Researcher: The target is the ribosomal silencing factor RsfS from Candidatus Aerophobetes.

Target sequence: MRISRRKRDLIPKRLIKDAIKIVEDKKAKDIVLLNLKEISTITDYFIICGGESSLHMRSIAQELEENLSKQGVTLLNPKDFMNNRWILLDFGSIVVHIFSQAGRDFYQLERLWADAGKTIVSDQ

Starting minibinder sequence: MTEDEEFEFFLEDIKNASSPRAQFLKAAGYLFQLIEEGDLDPEEFEERAEILFELLESLPAAISDDESRKALKKIKEKYKEKLQ

In silico complex, binder last:
């Protein structure tokens, strides 16, 4: 018998739920979930959100890293929390993108990945 | 920030990203924006696009799965459409 796909699917879904709650609790702006499982093996999901200031962006990033680390989910890329346009957090099965408004408008990452299944979590 | 300063800042940002996946995602994001929003004269546009395509194609095999190549192929197709 092959290794169960239900266990693999369950882990990413719980991780997604926890990550979304963290960015919501930190008042991240315009939270979007992109499902890449059908179109890419680079990761399973993107979470894209905005911060109102560089301090706010760092606060979101730090909370994600600290909280998910307690759950055994390791940040795989070096911390770049001083970036004031685009903070990228690679947690393996999910990648979280935190943009300034200017960075969000400039890169329009959702358009590059428009073939992904898109869920608008927060549009404020 | 001028467009030249933005590009130089972004190249430095990519070089400092030590994860191959982060490097790919940031480079692809910038290249896509350059194609979609490009205001540069054609020669400068093509020069920057070539730098970014070269970078993306040089990234380590750790992120060179077929799906990353498909994303890059889509960007190349949009680039060709822009040139027409």
């Amino acid at each position: 018998m092959r290794i169960s796909r239900r266990k693999r699917d369950l882990i990413p879904k719980r991780l997604i739920k926890d990550a979304i709650k963290i960015v919501e609790d930190k008042k991240a702006k315009d939270i979007v979930l992109l499902n890449l499982k059908e179109i890419s093996t680079i990761t399973d999901y993107f979470i894209i959100c905005g911060g109102e200031s560089s301090l706010h962006m760092r606060s979101i990033a730090q909370e994600l890293e600290e909280n998910l680390s307690k759950q055994g989910v390791t940040l795989l890329n070096p911390k770049d929390f001083m970036n004031n346009r685009w903070i990228l957090l690679d947690f393996g099965s999910i990648v979280v993108h935190i943009f300034s408004q200017a960075g969000r408008d400039f890169y329009q990452l959702e358009r590059l990945w428009a073939d992904a299944g898109k869920t608008i979590v927060s549009d404020q | 920030m001028t467009e030249d300063e933005e590009f130089e800042f972004f190249l430095e940002d990519i070089k400092n990203a030590s994860s191959p996946r982060a490097q790919f995602l940031k480079a692809a994001g910038y290249l896509f924006q350059l194609i979609e929003e490009g205001d540069l004269d054609p020669e400068e546009f093509e020069e920057r696009a070539e730098i970014l395509f070269e970078l993306l194609e040089s990234l380590p095999a750790a992120i060179s799965d077929d799906e990353s190549r498909k994303a890059l192929k889509k960007i190349k197709e949009k680039y060709k459409e822009k040139l027409q």

Modeller: All structures here are modelled, so every effect on binding is a prediction, not a measurement.

Researcher: What does R21W+L25M+Q33F+S68L do to the starting binder?

Modeller: Computed binding goes down, and the starting design remains the parent. In its helix 2, Arg21 forms a salt bridge with target Asp90, Leu25 sits in a hydrophobic patch, and Gln33 lies against target Phe106 and Tyr107. Ser68, in helix 5, grazes target Ile42. The mutant cannot be placed reliably on the target, so its contacts are unknown and no single mutation can be blamed.

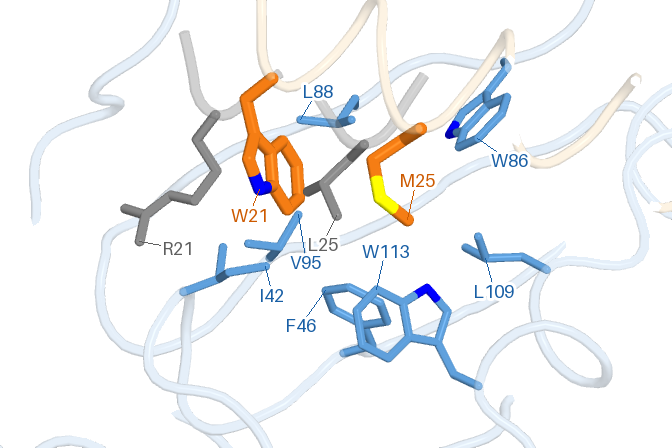
R21W and L25M near target Ile42, Phe46 and Leu88, with old side chains in gray, new ones in orange and target residues in blue. In every panel, a dashed line is a polar contact in that particular model; the description keeps to bonds found in a majority of the models.

Researcher: What about E36R, further along helix 2?

Modeller: Computed binding goes up, and this mutant becomes the parent. Glu36 pairs with target Arg111, whereas Arg36 hydrogen-bonds to the backbone of target Phe106 and Tyr107 and rests against Gln108. Those contacts apparently outweigh having a like charge near Arg111, which also loses its salt bridge to binder Glu37.

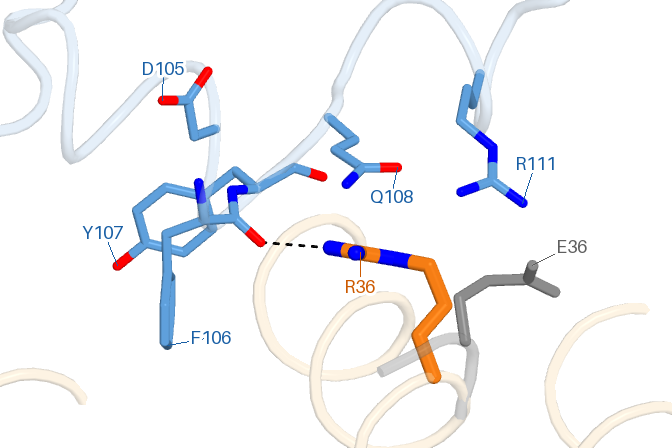
E36R beside target Phe106, Tyr107, Gln108 and Arg111.

Researcher: And F32M, a turn back on that helix?

Modeller: It sends computed binding down, so Phe32 stays. The ring covers target Arg111 and Leu112, while methionine reaches only Leu112, and binder Arg36 loses its contacts with target Phe106 and Gln108. A flat ring may support this corner better than a flexible chain.

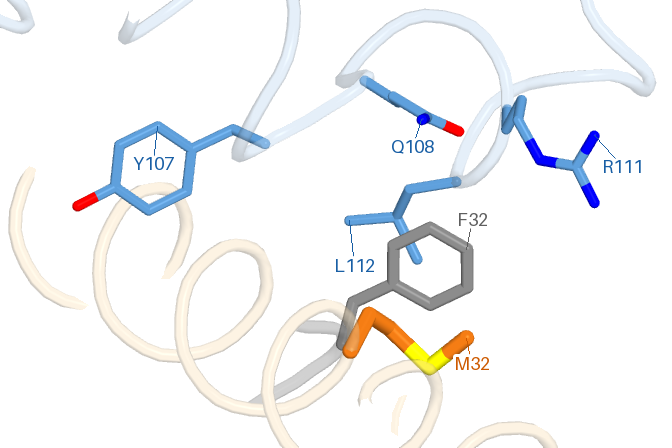
F32M with target Gln108, Arg111 and Leu112.

Researcher: Does removing a hydroxyl with Y30F matter?

Modeller: Computed binding is about the same, and the parent keeps Tyr30. This helix 2 tyrosine touches target Phe106 and Tyr107, while phenylalanine touches only Phe106. Neither the hydroxyl nor that Tyr107 contact seems to contribute much.

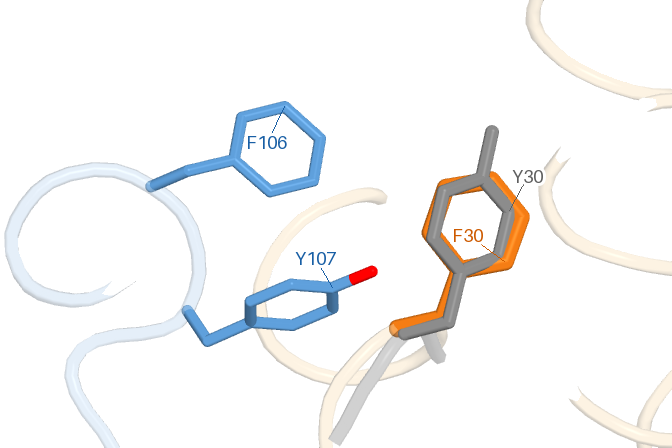
Y30F next to target Phe106 and Tyr107.

Researcher: How does A22I fare, early in helix 2?

Modeller: Computed binding goes down, and the mutation is dropped. Ala22 sits against target Leu88; isoleucine keeps that contact and adds target Asn77. The contacts alone don't explain the decline, though a branched hydrophobic group may fit poorly beside the polar asparagine.

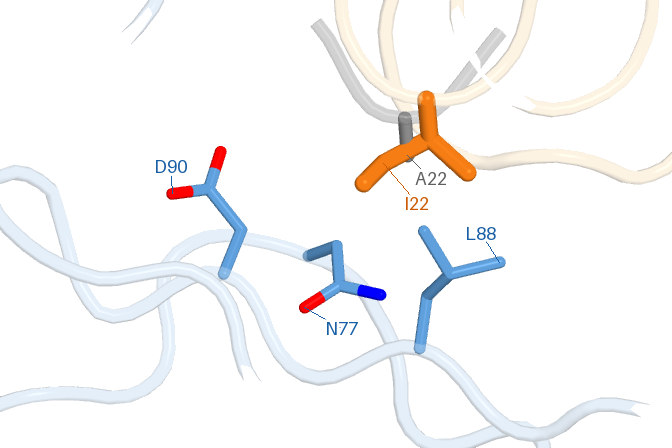
A22I among target Asn77, Leu88 and Asp90.

Researcher: What happens with F32L?

Modeller: Computed binding goes down sharply, so the parent stands. Like methionine, leucine holds on to target Leu112 but misses Arg111. Binder Leu25 also loses touch with target Trp113. Together the two mutants suggest that hydrophobicity is not enough at position 32, and that a ring able to lie along the arginine matters.

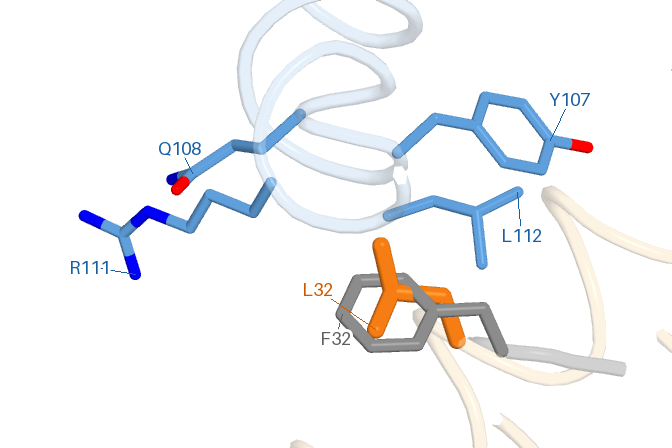
F32L with target Tyr107, Arg111 and Leu112.

Researcher: And the same exchange elsewhere in helix 2, F24L?

Modeller: That leaves computed binding essentially level, and Phe24 is retained. Both side chains lean on target Ile42, so this contact seems not to need a ring. Binder Arg21 loses some packing against target Asp90, at no evident cost.

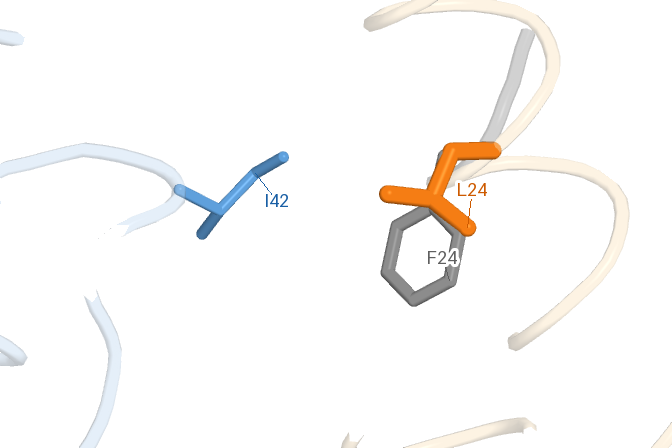
F24L beside target Ile42.

Researcher: What comes of A22E+F24L+F32Y+R36Q?

Modeller: Computed binding goes far down, and none of these is kept. Glu22 adds a hydrogen bond to target Asn77, and Tyr32 preserves the ring's contacts. However, Leu24 slips off target Ile42, and Gln36 makes none of the arginine's backbone hydrogen bonds. Those losses are plausible causes, but the mutations' effects cannot be separated.

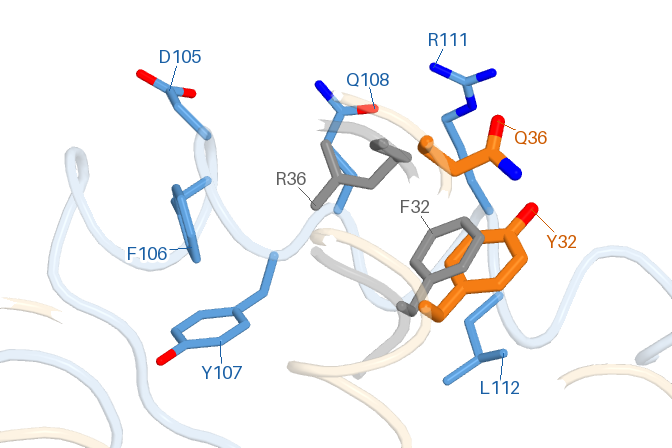
F32Y and R36Q near target Phe106, Tyr107, Arg111 and Leu112.

Researcher: How about A17I+L25E+Y30H+R36K?

Modeller: Computed binding goes down steeply, leaving the parent unchanged. Glu25 puts a charge where leucine lay among target Phe46, Leu88 and Trp113, which is probably costly because a carboxylate must shed water to enter. Lys36 reaches target Gln108 without the backbone hydrogen bonds, and His30 keeps target Tyr107 but loses Phe106. Binder position 17, in helix 1, stays peripheral. Several of these changes could share the blame.

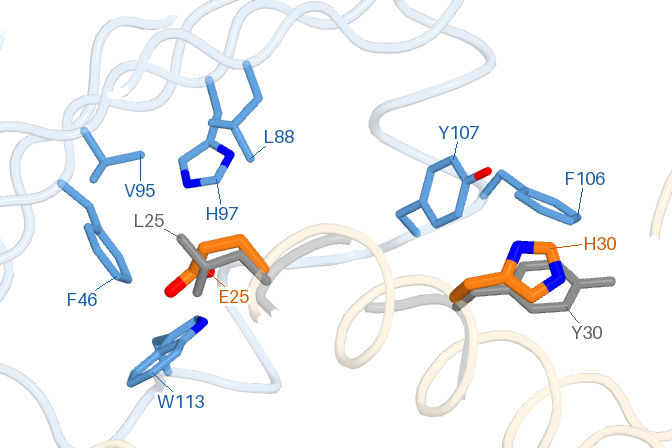
L25E and Y30H with target Phe46, Leu88, Tyr107 and Trp113.

Researcher: What does the charge reversal D13R do in helix 1?

Modeller: Computed binding hardly moves, so Asp13 stays. Arginine replaces a like-charge pairing with target Asp80 by a salt bridge. That gain may be offset elsewhere, since binder Ser18 leaves target Pro78 and binder Arg21 loses its hydrogen bond to the backbone of target Gly92.

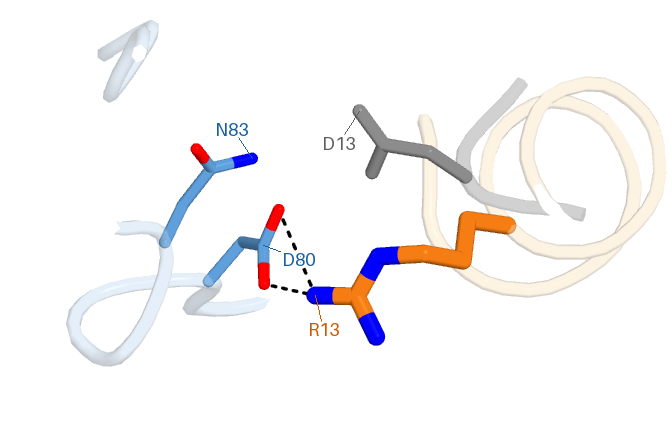
D13R near target Asp80 and Asn83.

Researcher: And A71I, in helix 5?

Modeller: Computed binding goes up by a large margin, making this the new parent. Ala71 has no lasting contact with the target, but isoleucine reaches target Leu112 and Trp113, probably covering hydrophobic surface that alanine is too short to use. Binder Ala61 also meets target Ile42, and binder Asp65 gains a hydrogen bond to target Thr41.

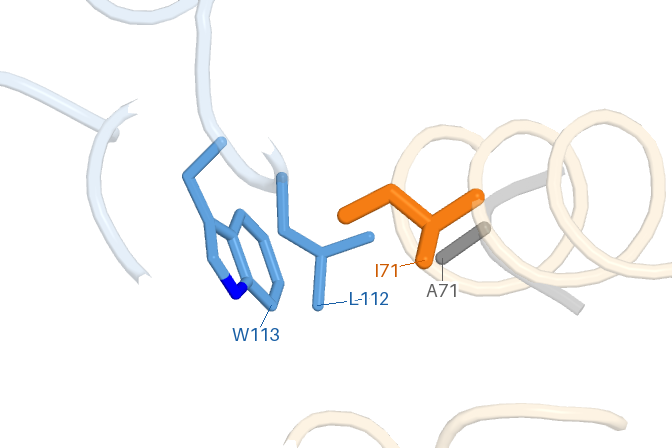
A71I beside target Leu112 and Trp113, with the old binder laid onto the new pose.

Researcher: What about S68D, on the same helix?

Modeller: With that one computed binding goes down, and Ser68 remains. Serine only brushes target Ile42 and Trp113, while aspartate hydrogen-bonds to target Ser40 and the Ile42 backbone. Meanwhile binder Ser19 loses its bond to target Asp90, and binder Arg21 loses packing against target Gly92 and Val95. The new bonds may not repay those losses and the cost of partly burying a charge.

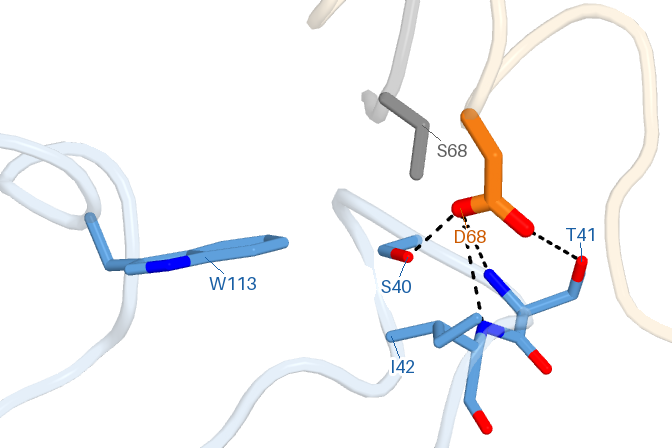
S68D with target Ser40, Thr41, Ile42 and Trp113.

Researcher: How does R21M+L25F+F32I+S68G turn out?

Modeller: Computed binding goes a long way down, and the set is discarded. No trustworthy bound arrangement emerges, so the new contacts are unknown. The mutant gives up the salt bridge from Arg21 to target Asp90 and the ring at binder position 32, enlarges Leu25, and puts a flexible glycine into helix 5. Any of these might contribute.

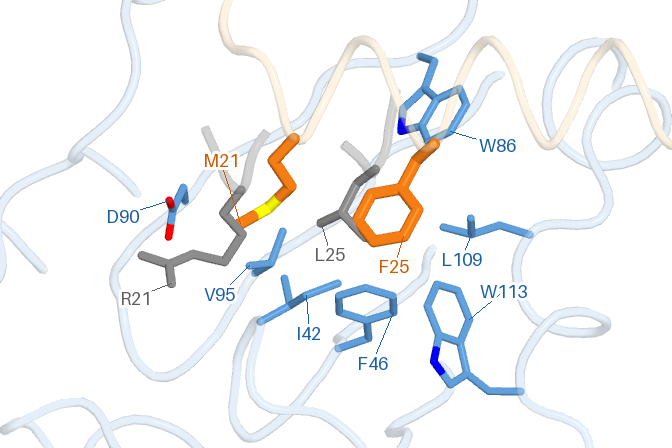
L25F and R21M near target Ile42, Phe46, Asp90 and Val95.

Researcher: What is the effect of E67K?

Modeller: Computed binding goes down, so the parent keeps Glu67. This helix 5 glutamate lies against target Ile39, Ser40 and Trp113, close to the negative Asp115. Lysine removes that repulsion but forms no salt bridge and loses Trp113, while binder Asp65 loses its hydrogen bond to target Ser40. Local fit seems to count for more than charge here.

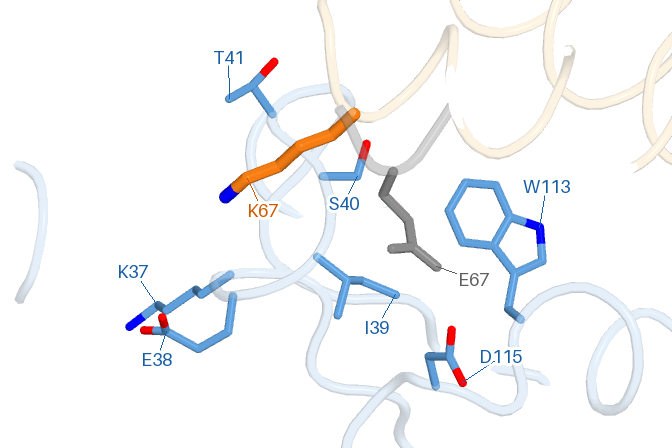
E67K among target Ile39, Ser40, Trp113 and Asp115.

Researcher: And F9H+R21L+F32Y+R36Q?

Modeller: Computed binding holds roughly steady, and the parent is unchanged. Leu21 keeps target Ile42 but gives up the Asp90 salt bridge, Tyr32 touches only target Leu112, and Gln36 loses the backbone bond to target Phe106. His9, in helix 1, just skims target Asn83. New packing, such as binder Tyr30 on target Phe106 and binder Asp65 on target Ile42, may compensate, but the contacts don't fully explain why so much loss is tolerated.

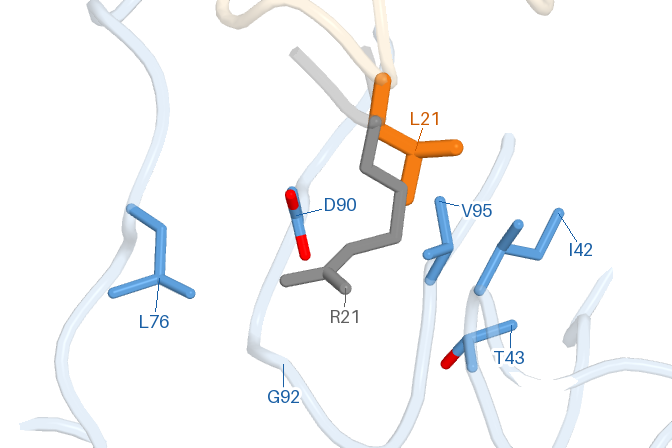
R21L with target Ile42, Asp90, Gly92 and Val95.

Researcher: What does D65G do, in the loop before helix 5?

Modeller: It takes computed binding down and is not carried forward. Asp65 hydrogen-bonds to target Ser40 and Thr41, including the Thr41 backbone, whereas glycine makes only faint contact with Thr41. Binder Ala61 and Glu67 lose packing too, suggesting that the aspartate holds this stretch against the target.

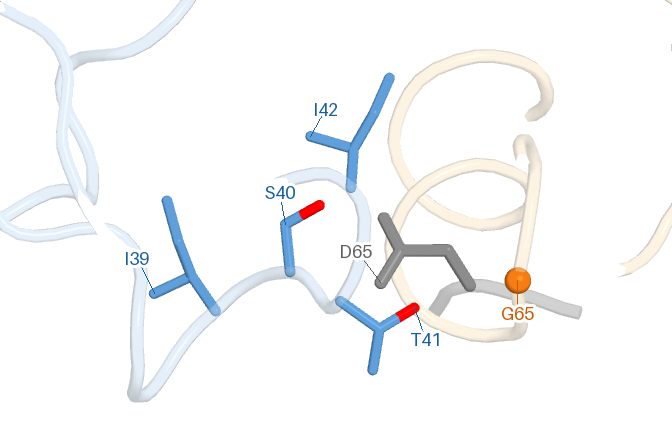
D65G beside target Ser40, Thr41 and Ile42.

Researcher: How about A22S?

Modeller: Computed binding goes down, and Ala22 stays. In this parent its methyl group nestles against target Asn77 and Leu88, while serine sits only loosely near them and Asp90. Taken with A22I, this suggests that the site prefers something both small and nonpolar.

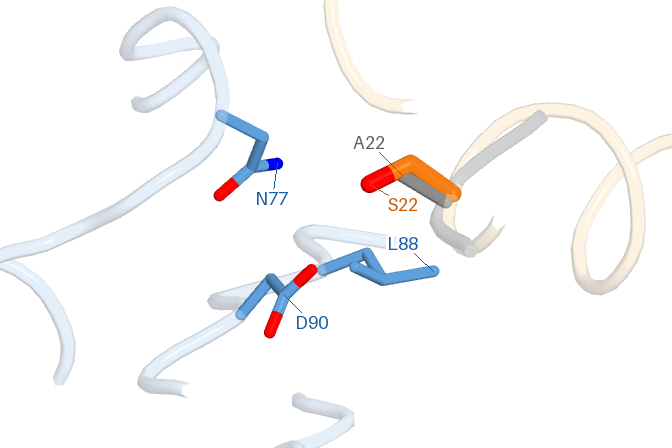
A22S among target Asn77, Leu88 and Asp90.

Researcher: What happens with S19E+L25Y+F32H+E37N?

Modeller: Computed binding goes up, and all four mutations pass into the parent. Tyr25 keeps leucine's contacts with target Phe46, Leu88, Val95 and Trp113, and exchanges Ile42 for His97. His32 spans target Arg111 and Leu112 as phenylalanine does. In the binder's loops, Glu19 trades a hydrogen bond to target Asp90 for contact with Asn77, leaving like charges close, and position 37 stays off the target. Tyrosine may suit a hydrophobic patch bordered by histidine, but no mutant isolates its contribution.

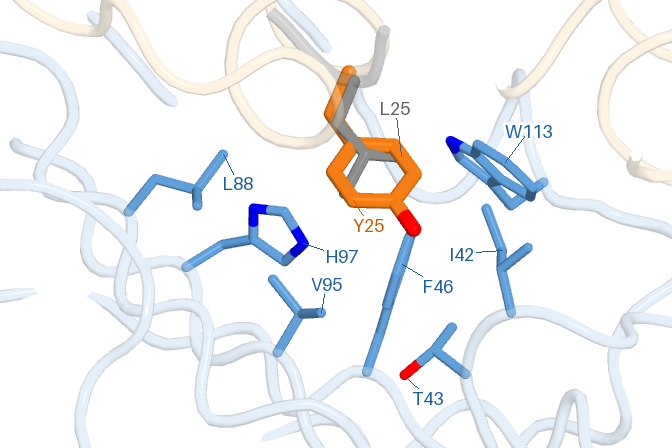
L25Y with target Phe46, Leu88, Val95, His97 and Trp113.

Researcher: And R36F?

Modeller: Computed binding goes down heavily, so Arg36 is kept. Phenylalanine's side chain cannot donate hydrogen bonds to the backbone of target Phe106 and Tyr107. It also loses Gln108 and merely grazes Arg111, while binder Tyr25 parts from target His97. This site appears to reward a long hydrogen-bond donor over hydrophobic bulk.

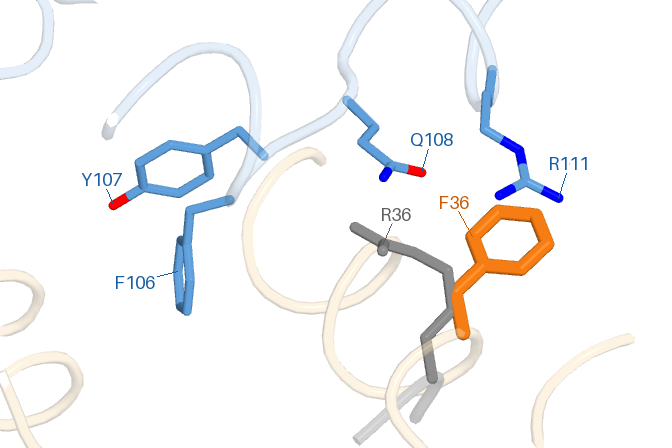
R36F beside target Phe106, Tyr107, Gln108 and Arg111.

Researcher: Which design comes out best overall?

Modeller: The one carrying S19E+L25Y+F32H+E36R+E37N+A71I. Its computed binding is far above the starting design's, and its interface is predicted with confidence.

Final sequence: MTEDEEFEFFLEDIKNASEPRAQFYKAAGYLHQLIRNGDLDPEEFEERAEILFELLESLPAAISDDESRKILKKIKEKYKEKLQ

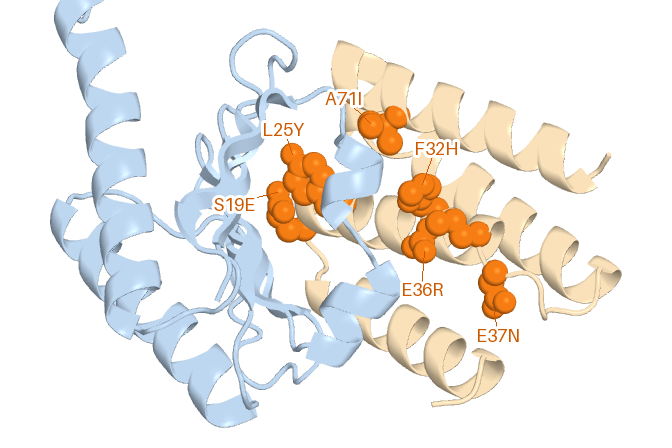
The whole final complex, with the target in pale blue, the binder in pale orange and side chains that differ from the start as orange spheres.

Researcher: So what does this target want from a binder?

Modeller: The predictions favor covering its hydrophobic surface with helices 2 and 5. Binder position 25 suits leucine or tyrosine against target Phe46, Leu88, Val95 and Trp113. Isoleucine at binder position 71, reaching target Leu112 and Trp113, gives the clearest single gain. Position 32 does best with a ring, phenylalanine or histidine, across target Arg111 and Leu112, and position 22 with a small alanine against target Leu88.

Around that core, they favor well-placed hydrogen bonds: binder Arg36 to the backbone of target Phe106 and Tyr107, and binder Asp65 to target Ser40 and Thr41. Binder Arg21 pairs with target Asp90, although one combined mutant replaces both arginines with little change in computed binding. Binder positions 13, 24 and 30 tolerate the single substitutions tried.

The predictions argue against non-aromatic side chains at binder position 32, bulk or polarity at 22, phenylalanine at 36, glycine at 65, lysine at 67, aspartate at 68 and, less certainly, a charge at 25. Matching charges alone is a poor guide on this surface, where close packing and hydrogen bonds that preserve neighboring contacts appear to matter more.